# Side-chain replacements in a minibinder against a STAS/SEC14 domain-containing protein

The target is a STAS/SEC14 domain-containing protein.

Target sequence: MKITSNKKTIVVREYQLEVGTVQVFDDYMVASFDEGATITLERTYQIIGISEIHFRDKDFGYISLRKNSYAIDPTVYNYLRGLDNLKAFAIVSKKEIDMHNFNIEKMFYKKPMEFFIEFDNALDWVQKRIKPKKGRNSA

Starting binder sequence: GEEEVIEMFADLGEKIVKLPVEEKYRLVSEFISKYRKDIRAMGEKGKQRIAIILAFLFKDEDPMKMLQDFLNQ

Backbone model:
């Protein structure tokens, strides 16, 4: 896929974690976890910490790029739900099992969460949800 | 203020994340010692934000306990 050059596709920072990689962009981040990883509470704290470092005073989106199979500790959603500035949570996967798991995860997360087969569609959705209404108030 | 201290700690965390654990511990200890009163005066949400940066730096399951341990040094 060809990516048009704009600041929404420029990686601000990349973190190599024990179980995967997190890429930080201007107002969203993309996590890609290794085959067989378990997303534990400890690893969730790392993701939340990255958001505190980079997005502490702005809204942001989170994209879980699920190329590989991994498990999620259900208590994770309690903490993610508490992030008031996390406005869009997208799952990207071509796997049918991940779609079934998403339906369960959505019930626990209880905030805007969507499943996508294609990364570009997920990114478009995330950006629309975190795009602030442009301030006419500064006029 | 609370937000300024959190911002400074987040900036520190980003700079030191790849350092050896002993150096991270020393630099965090120095920061928390310098801002101990400010951090103790924070509400629960502010303390949680400091603690979550600690968990990022040290991969811990109990960030609030870790913060209290640093505060009690």
């Amino acid at each position: 896929m060809k990516i048009t050059s704009n600041k929404k596709t420029i990686v601000v920072r990349e973190y190599q974690l024990e179980v995967g990689t997190v890429q930080v962009f201007d107002d969203y981040m993309v996590a890609s976890f290794d085959e067989g990883a378990t997303i534990t509470l400890e690893r969730t704290y790392q993701i939340i910490g990255i958001s505190e470092i980079h997005f502490r005073d702005k809204d942001f989106g989170y994209i879980s790029l699920r190329k590989n199979s991994y498990a999620i500790d259900p208590t994770v959603y309690n903490y993610l739900r508490g992030l008031d500035n996390l406005k869009a949570f997208a799952i990207v996967s071509k796997k049918e099992i991940d779609m079934h798991n998403f339906n369960i995860e959505k019930m626990f997360y209880k905030k805007p969460m969507e499943f996508f087969i294609e990364f570009d569609n997920a990114l478009d959705w995330v950006q629309k949800r975190i795009k602030p209404k442009k301030g006419r108030n500064s006029a | 203020g609370e937000e300024e201290v959190i911002e400074m700690f987040a900036d520190l965390g980003e700079k030191i994340v790849k350092l050896p654990v002993e150096e991270k511990y020393r630099l965090v200890s120095e920061f928390i010692s310098k801002y101990r009163k400010d951090i103790r005066a924070m509400g629960e949400k502010g303390k949680q934000r400091i603690a979550i940066i600690l968990a990022f730096l040290f991969k811990d399951e109990d960030p609030m306990k870790m913060l209290q341990d640093f505060l009690n040094q």

All structures and changes in binding described here are computed, not measured.

## 1. D11F and K45L

Do D11F and K45L compromise binding?

Prediction: Yes, binding is compromised, so the starting design is the running best. There, binder Asp11 in helix 1 forms a salt bridge with target Arg56, while binder Lys45 in helix 3 has no steady partner. Losing the bridge may be the cost, but the candidate has no reliable pose to confirm it.

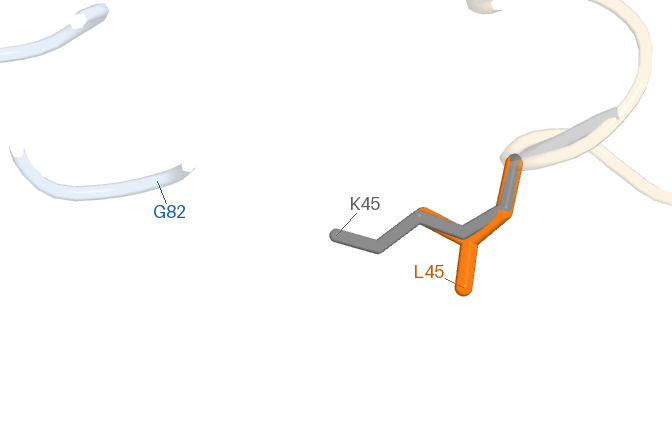
K45L near target Gly82, overlaid on the earlier pose, with the old side chain gray, the new one orange and the target blue. Only one of the repeated predictions is pictured each time, with dashes for its possible hydrogen bonds; the discussion ignores those that don't recur across predictions.

## 2. K45F and R49E

Do K45F and R49E make the binder less effective?

Prediction: Yes, far less effective, and both are dropped. Binder Arg49 in helix 3 lies against target Glu52 and pairs with its charge. A glutamate would probably be repelled, although the new contacts are uncertain and K45F may contribute.

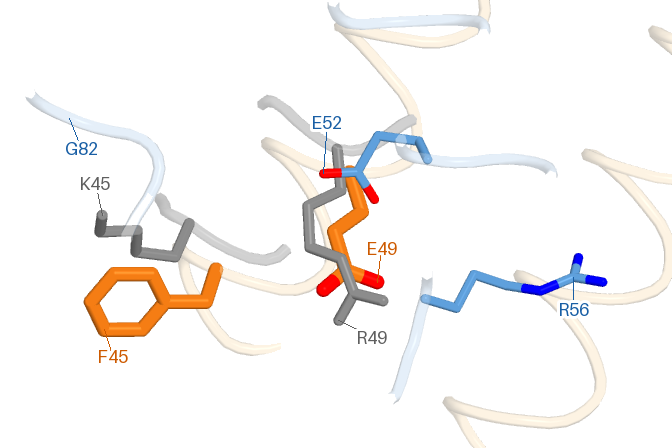
R49E and K45F with target Glu52, Arg56 and Gly82.

## 3. E7Q, I52N and P63F

Suppose someone swaps in E7Q, I52N and P63F. Is that an upgrade for binding?

Prediction: No, a large downgrade, with no dependable pose. In the running best, binder Ile52 in helix 3 rests on target Tyr45, Ile48, Gly49 and Glu52, a largely nonpolar patch that may suit asparagine poorly. Binder Glu7 also gives up the charge that pairs with target Arg56, and binder Pro63, which touches target Tyr45, is replaced too.

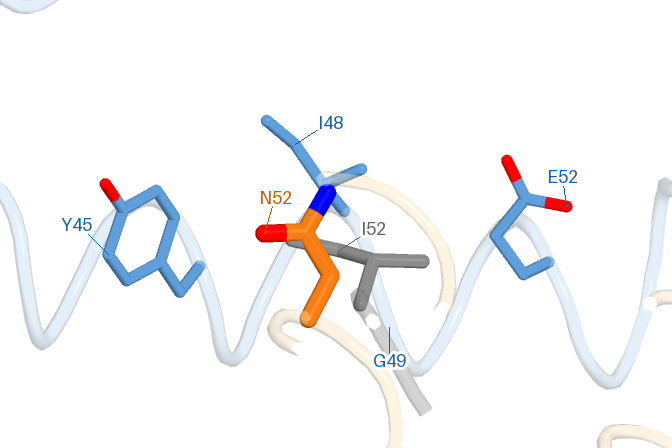
I52N with target Tyr45, Ile48, Gly49 and Glu52.

## 4. A10W, D11Q and K59I

Is binding compromised by A10W, D11Q and K59I?

Prediction: Yes, severely, and none is kept. The binder's small Ala10 fits against target Ile53 and Arg56, where tryptophan may be too bulky. The other replacements remove binder Asp11, a charge partner for that arginine, and binder Lys59, which touches target Glu42.

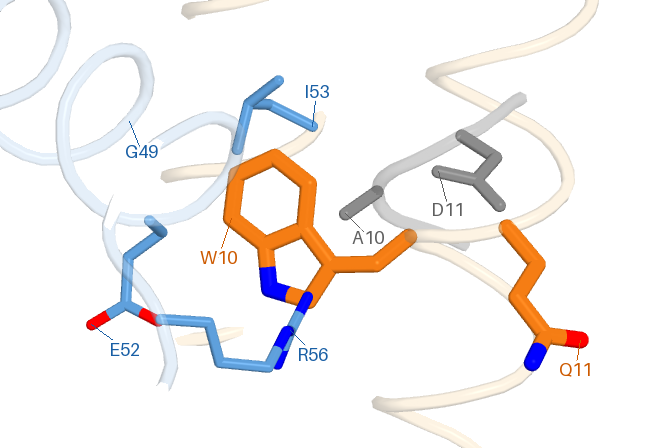
A10W and D11Q with target Glu52, Ile53 and Arg56.

## 5. E14L and E61K

Do E14L and E61K render the binder less effective?

Prediction: Yes, much less effective, so the running best stands. Binder Glu14 forms a salt bridge with target Arg13, which leucine cannot do. Binder Glu61 sits near the like charge of target Glu42, where lysine seems reasonable. Suspicion therefore falls on E14L, though neither is tested alone.

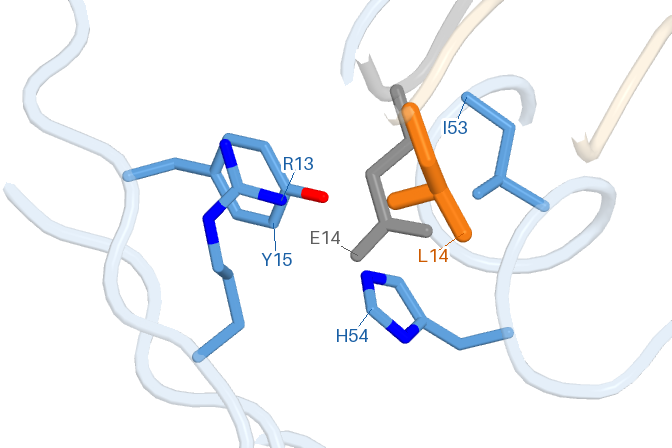
E14L with target Arg13, Tyr15, Ile53 and His54.

## 6. V17D, F56M and P63D

Would swapping in V17D, F56M and P63D be an upgrade?

Prediction: No, a steep downgrade, and the candidate cannot be placed reliably. Binder Phe56 in helix 3 covers target Tyr15, Gly49, Ile50 and Ile53. Methionine may fit there less well, while the new aspartates could bring poorly accommodated charges near target Tyr15 and Tyr45.

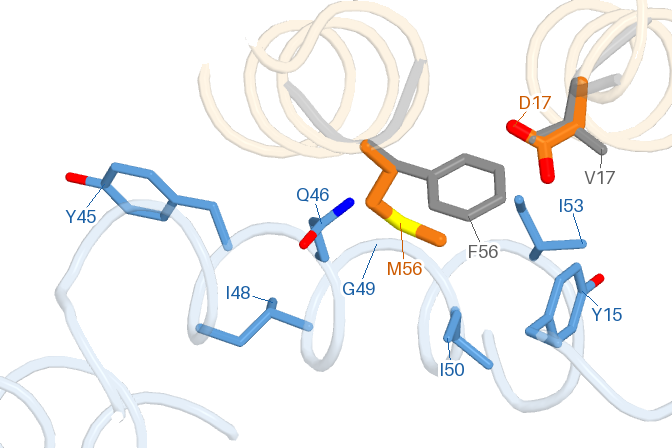
F56M and V17D overlaid on the earlier pose, with target Tyr15, Gly49, Ile50 and Ile53.

## 7. E7H, R49E and I52R

Do E7H, R49E and I52R compromise binding?

Prediction: Yes, badly, and all are discarded. The binder loses the side chains that pair its position 7 with target Arg56 and its position 49 with target Glu52. It also trades nonpolar Ile52 for a charged residue beside target Ile48. Any of these could matter.

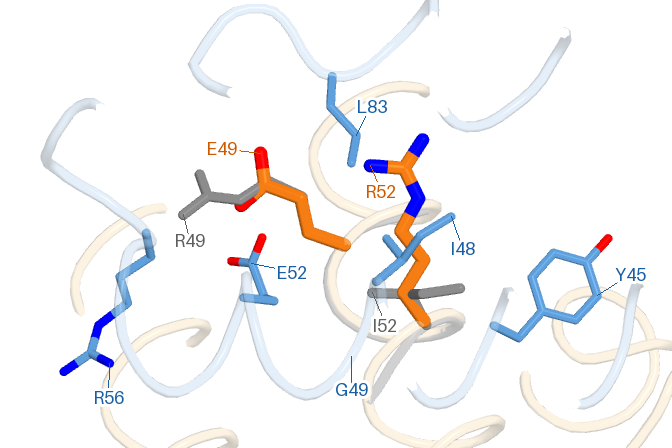
I52R and R49E overlaid on the earlier pose, with target Tyr45, Ile48, Glu52 and Arg56.

## 8. A10W, E14I and E61L

Is the binder less effective with A10W, E14I and E61L?

Prediction: Yes, far less effective, with no trustworthy pose. Two earlier suspects recur: crowding of target Ile53 and Arg56 by binder Trp10, and loss of the bridge from binder Glu14 to target Arg13. Their effects cannot be separated from that of E61L.

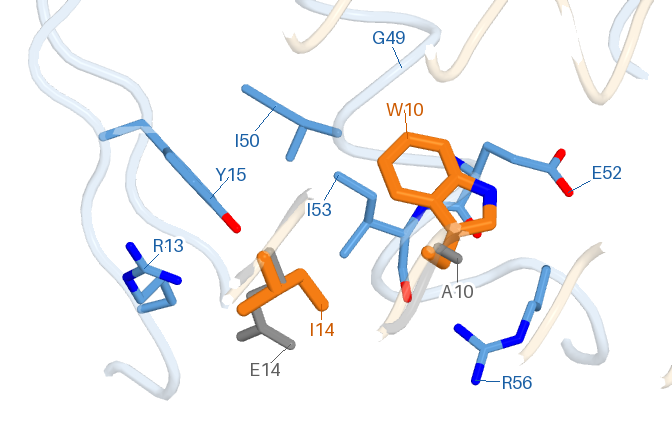
A10W and E14I overlaid on the earlier pose, with target Arg13, Tyr15, Ile53 and Arg56.

## 9. F56V

Suppose F56V goes in alone. Is that an upgrade?

Prediction: No, a large downgrade, so binder Phe56 stays. Valine is hydrophobic too, but probably too short to cover the surface that the ring spans across target Tyr15, Gly49, Ile50 and Ile53.

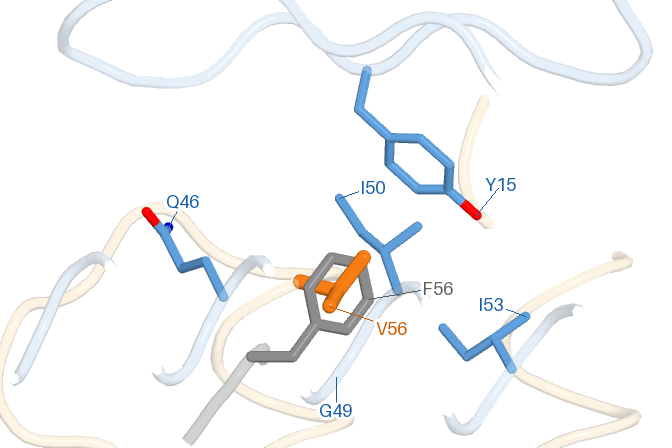
F56V with target Tyr15, Gly49, Ile50 and Ile53.

## 10. I53K

Does I53K compromise binding?

Prediction: Yes, severely, and it is dropped. Binder Ile53 leans on target Glu52, so lysine might seem to offer a salt bridge. No credible pose emerges, and that contact does not explain the loss. Nonpolar packing may matter more here than charge.

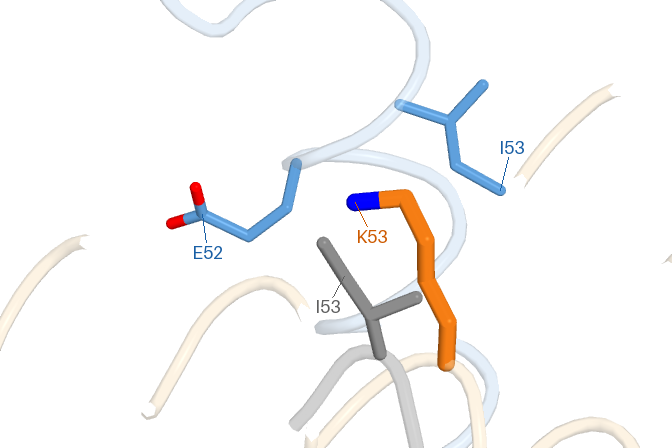
I53K with target Glu52 and Ile53.

## 11. A10L and I52V

Do A10L and I52V leave the binder less effective?

Prediction: Yes, far less effective, and neither is kept. Leucine adds bulk where binder Ala10 meets target Ile53 and Arg56, while valine shortens the side chain facing target Tyr45 and Ile48. Crowding, lost packing or both could be responsible.

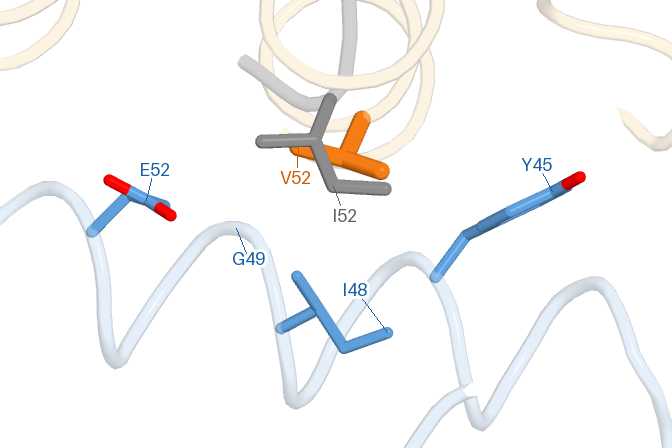
I52V with target Tyr45, Ile48, Gly49 and Glu52.

## 12. R49M and I52L

Would R49M with I52L be an upgrade for binding?

Prediction: No, a major downgrade, leaving the running best unchanged. Methionine cannot reproduce the salt bridge from binder Arg49 to target Glu52. Leucine branches differently from isoleucine and may also sit less well on the target helix.

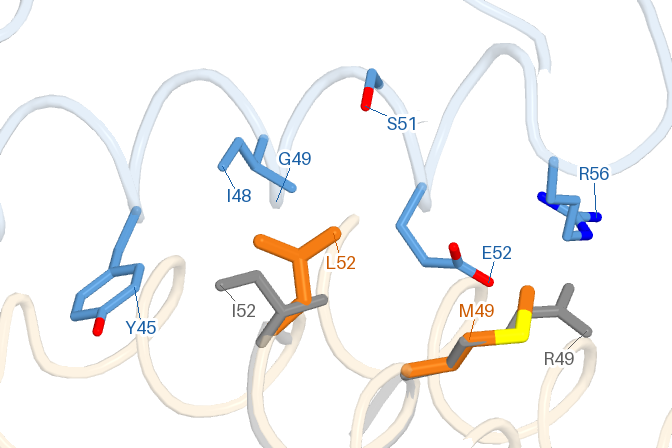
I52L and R49M overlaid on the earlier pose, with target Tyr45, Ile48, Glu52 and Arg56.

## 13. K59E

Is binding compromised by K59E?

Prediction: Yes, it is, and the starting design remains the running best. Lys59, in a binder loop, lies against target Glu42. The new arrangement is uncertain, but repulsion between acids is a plausible cause.

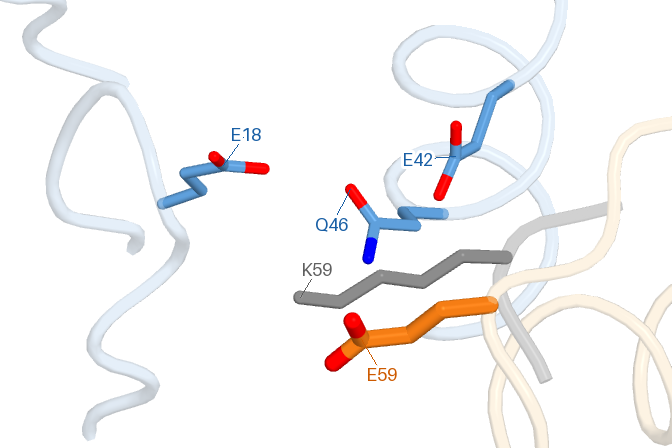
K59E with target Glu18, Glu42 and Gln46.

## 14. D60A

Does D60A render the binder less effective?

Prediction: No, more effective, and D60A is carried forward. Both aspartate and alanine at this binder loop position only graze target Glu42 and Tyr45, so direct contacts do not explain the gain. Removing negative charge near an acidic surface may help.

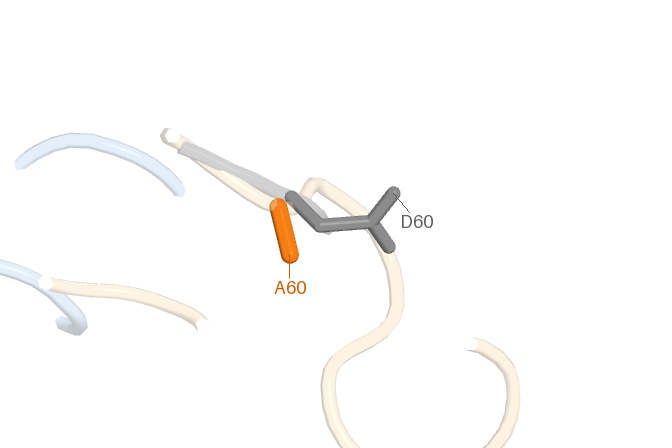
D60A, with no target residue close enough to be drawn.

## 15. I52Y and F56I

Suppose someone swaps in I52Y and F56I. Is that an upgrade?

Prediction: Yes, a large upgrade, and both join the running best. Binder Tyr52 keeps isoleucine's contacts with target Tyr45 and Ile48 but not Gly49 and Glu52. Binder Ile56 still meets target Tyr15, Gly49 and Ile50, trading target Ile53 for Gln46.

Elsewhere, binder Glu14 exchanges its salt bridge with target Arg13 for a backbone hydrogen bond and reaches target His54, while binder Val17 settles on target Tyr15. Binder Ala10 leaves target Ile53, and binder Lys59 loses a bridge to target Glu18. A ring at binder position 52 may seat the helices better, but neither replacement can be credited alone.

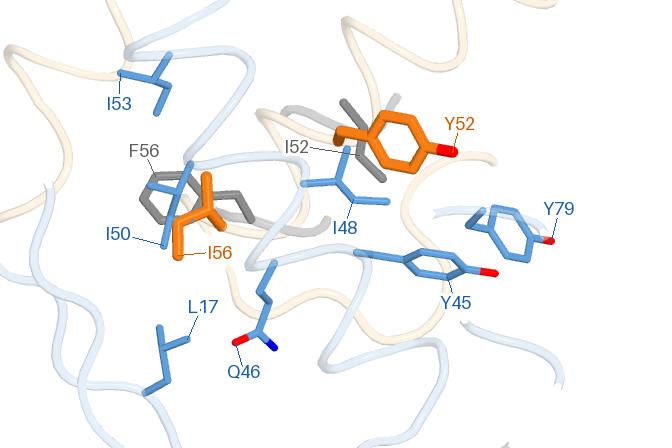
F56I and I52Y with target Tyr45, Gln46, Ile48, Ile50, Ile53 and Tyr79.

## 16. K24R and Y52F

Do K24R and Y52F compromise binding?

Prediction: No, binding is about the same, and the running best keeps Lys24 and Tyr52. Binder position 24 in helix 2 has no steady target contact either way. Binder Phe52 holds target Tyr45 and Ile48 and adds Tyr79, suggesting that the tyrosine hydroxyl is dispensable.

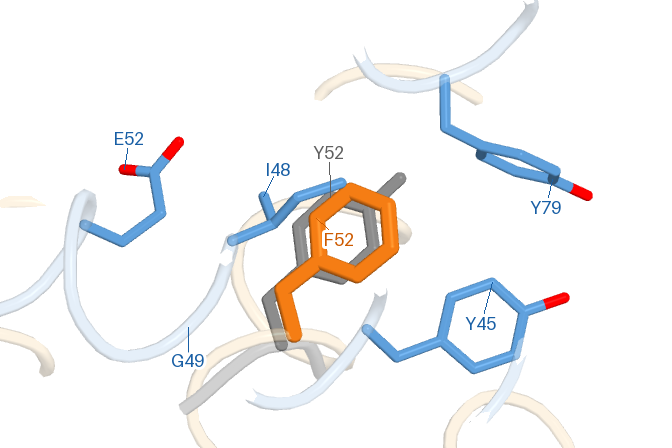
Y52F with target Tyr45, Ile48 and Tyr79.

## 17. K59G

Does K59G make the binder less effective?

Prediction: Yes, less effective, so it is dropped. Binder Lys59 now rests on target Gln46, which glycine hardly reaches. Binder Ala55 gains a backbone hydrogen bond to that glutamine, but binder Ile53 loses touch with target Ile53. Lost packing, lost positive charge or a looser loop could account for the decline.

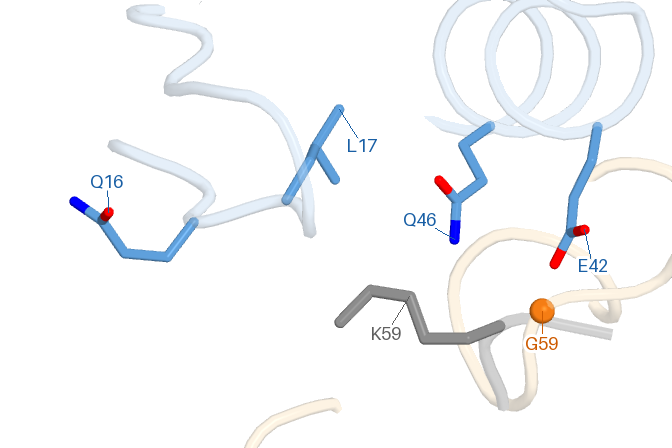
K59G with target Gln16, Leu17, Glu42 and Gln46.

## 18. E3K, I56F and E61K

Would swapping in E3K, I56F and E61K be an upgrade?

Prediction: Yes, an upgrade, and all three are carried forward. Binder Lys3 forms a salt bridge with target Asp57, where glutamate had no steady partner. Binder Phe56 regains target Ile53 in place of Gln46, and binder Lys61 touches target Glu42 as before, now with the opposite charge.

Binder Arg49 also gains a bridge to target Asp57 and a hydrogen bond to the backbone of target Arg56, whose side chain now pairs with binder Glu14. Better charge matching is a likely contributor, though no replacement is isolated.

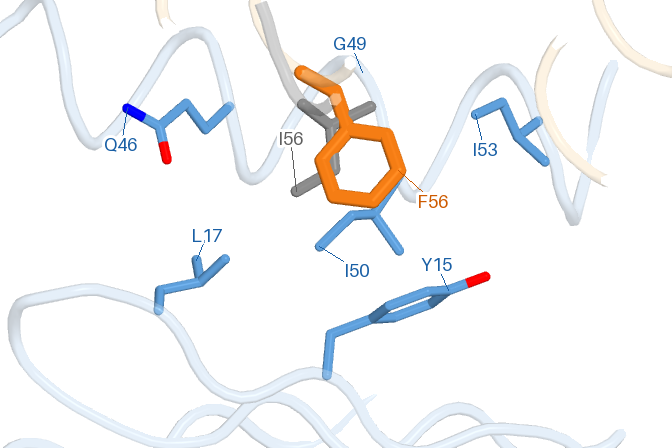
I56F with target Tyr15, Gln46, Gly49, Ile50 and Ile53.

## 19. E7F

Does E7F compromise binding?

Prediction: No, binding is essentially intact, and the running best keeps Glu7. That binder residue now lies near the like charge of target Asp57. Phenylalanine instead lies against target Arg56 and Asp57, but binder Glu14 loses its bridge to the arginine, so the effects may cancel.

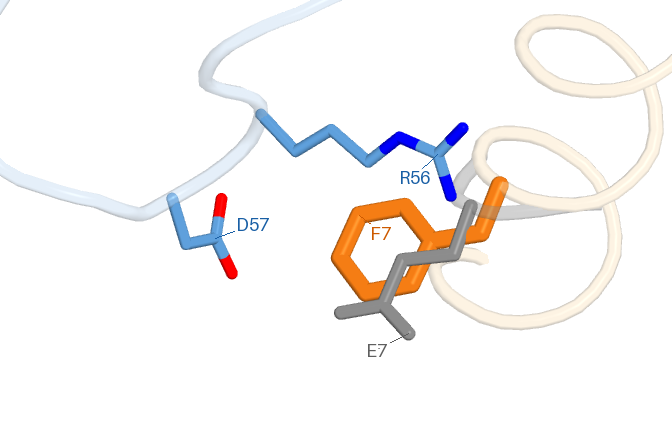
E7F with target Arg56 and Asp57.

## The overall best and what the target wants

Candidate 18 is the overall best. It carries E3K, I52Y, D60A and E61K and is predicted to bind far better than the start, with a confidently modelled interface.

Final binder sequence: GEKEVIEMFADLGEKIVKLPVEEKYRLVSEFISKYRKDIRAMGEKGKQRIAYILAFLFKAKDPMKMLQDFLNQ

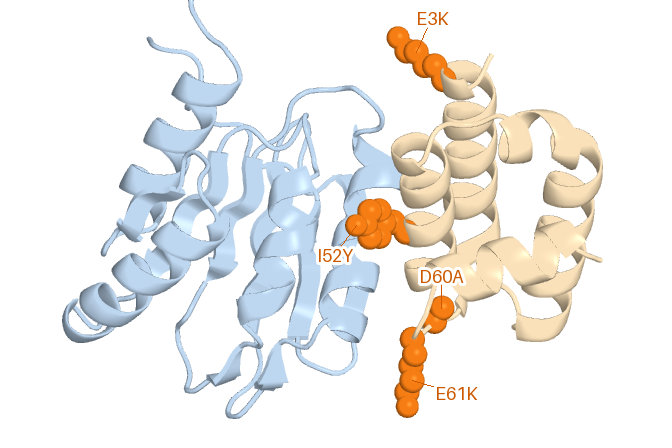
The final complex, with the target pale blue, the binder pale orange and side chains that differ from the start as orange spheres.

The predictions favor large hydrophobic side chains on binder helix 3. Position 52 does best with tyrosine or phenylalanine against target Tyr45 and Ile48. Binder position 56 suits phenylalanine over target Tyr15, Gly49, Ile50 and Ile53, with isoleucine also workable alongside binder Tyr52. Binder Ile53, Ala55 and Pro63 extend the packing, as do Ala10 and Val17 on helix 1.

Around this core, the predictions favor complementary charges. Binder Asp11 and Glu14 face target Arg56 and Arg13, while binder Lys3, Lys45 and Arg49 meet target Asp57, Asp84 and Glu52. Near target Glu42, the preferred binder loop keeps Lys59 and sheds its acids.

On the binder, the predictions argue most directly against valine at 56, lysine at 53, and glutamate or glycine at 59. Bulk at 10, asparagine or arginine at 52, and loss of Glu14 or Arg49 also look unfavorable, though that evidence comes only from combined replacements.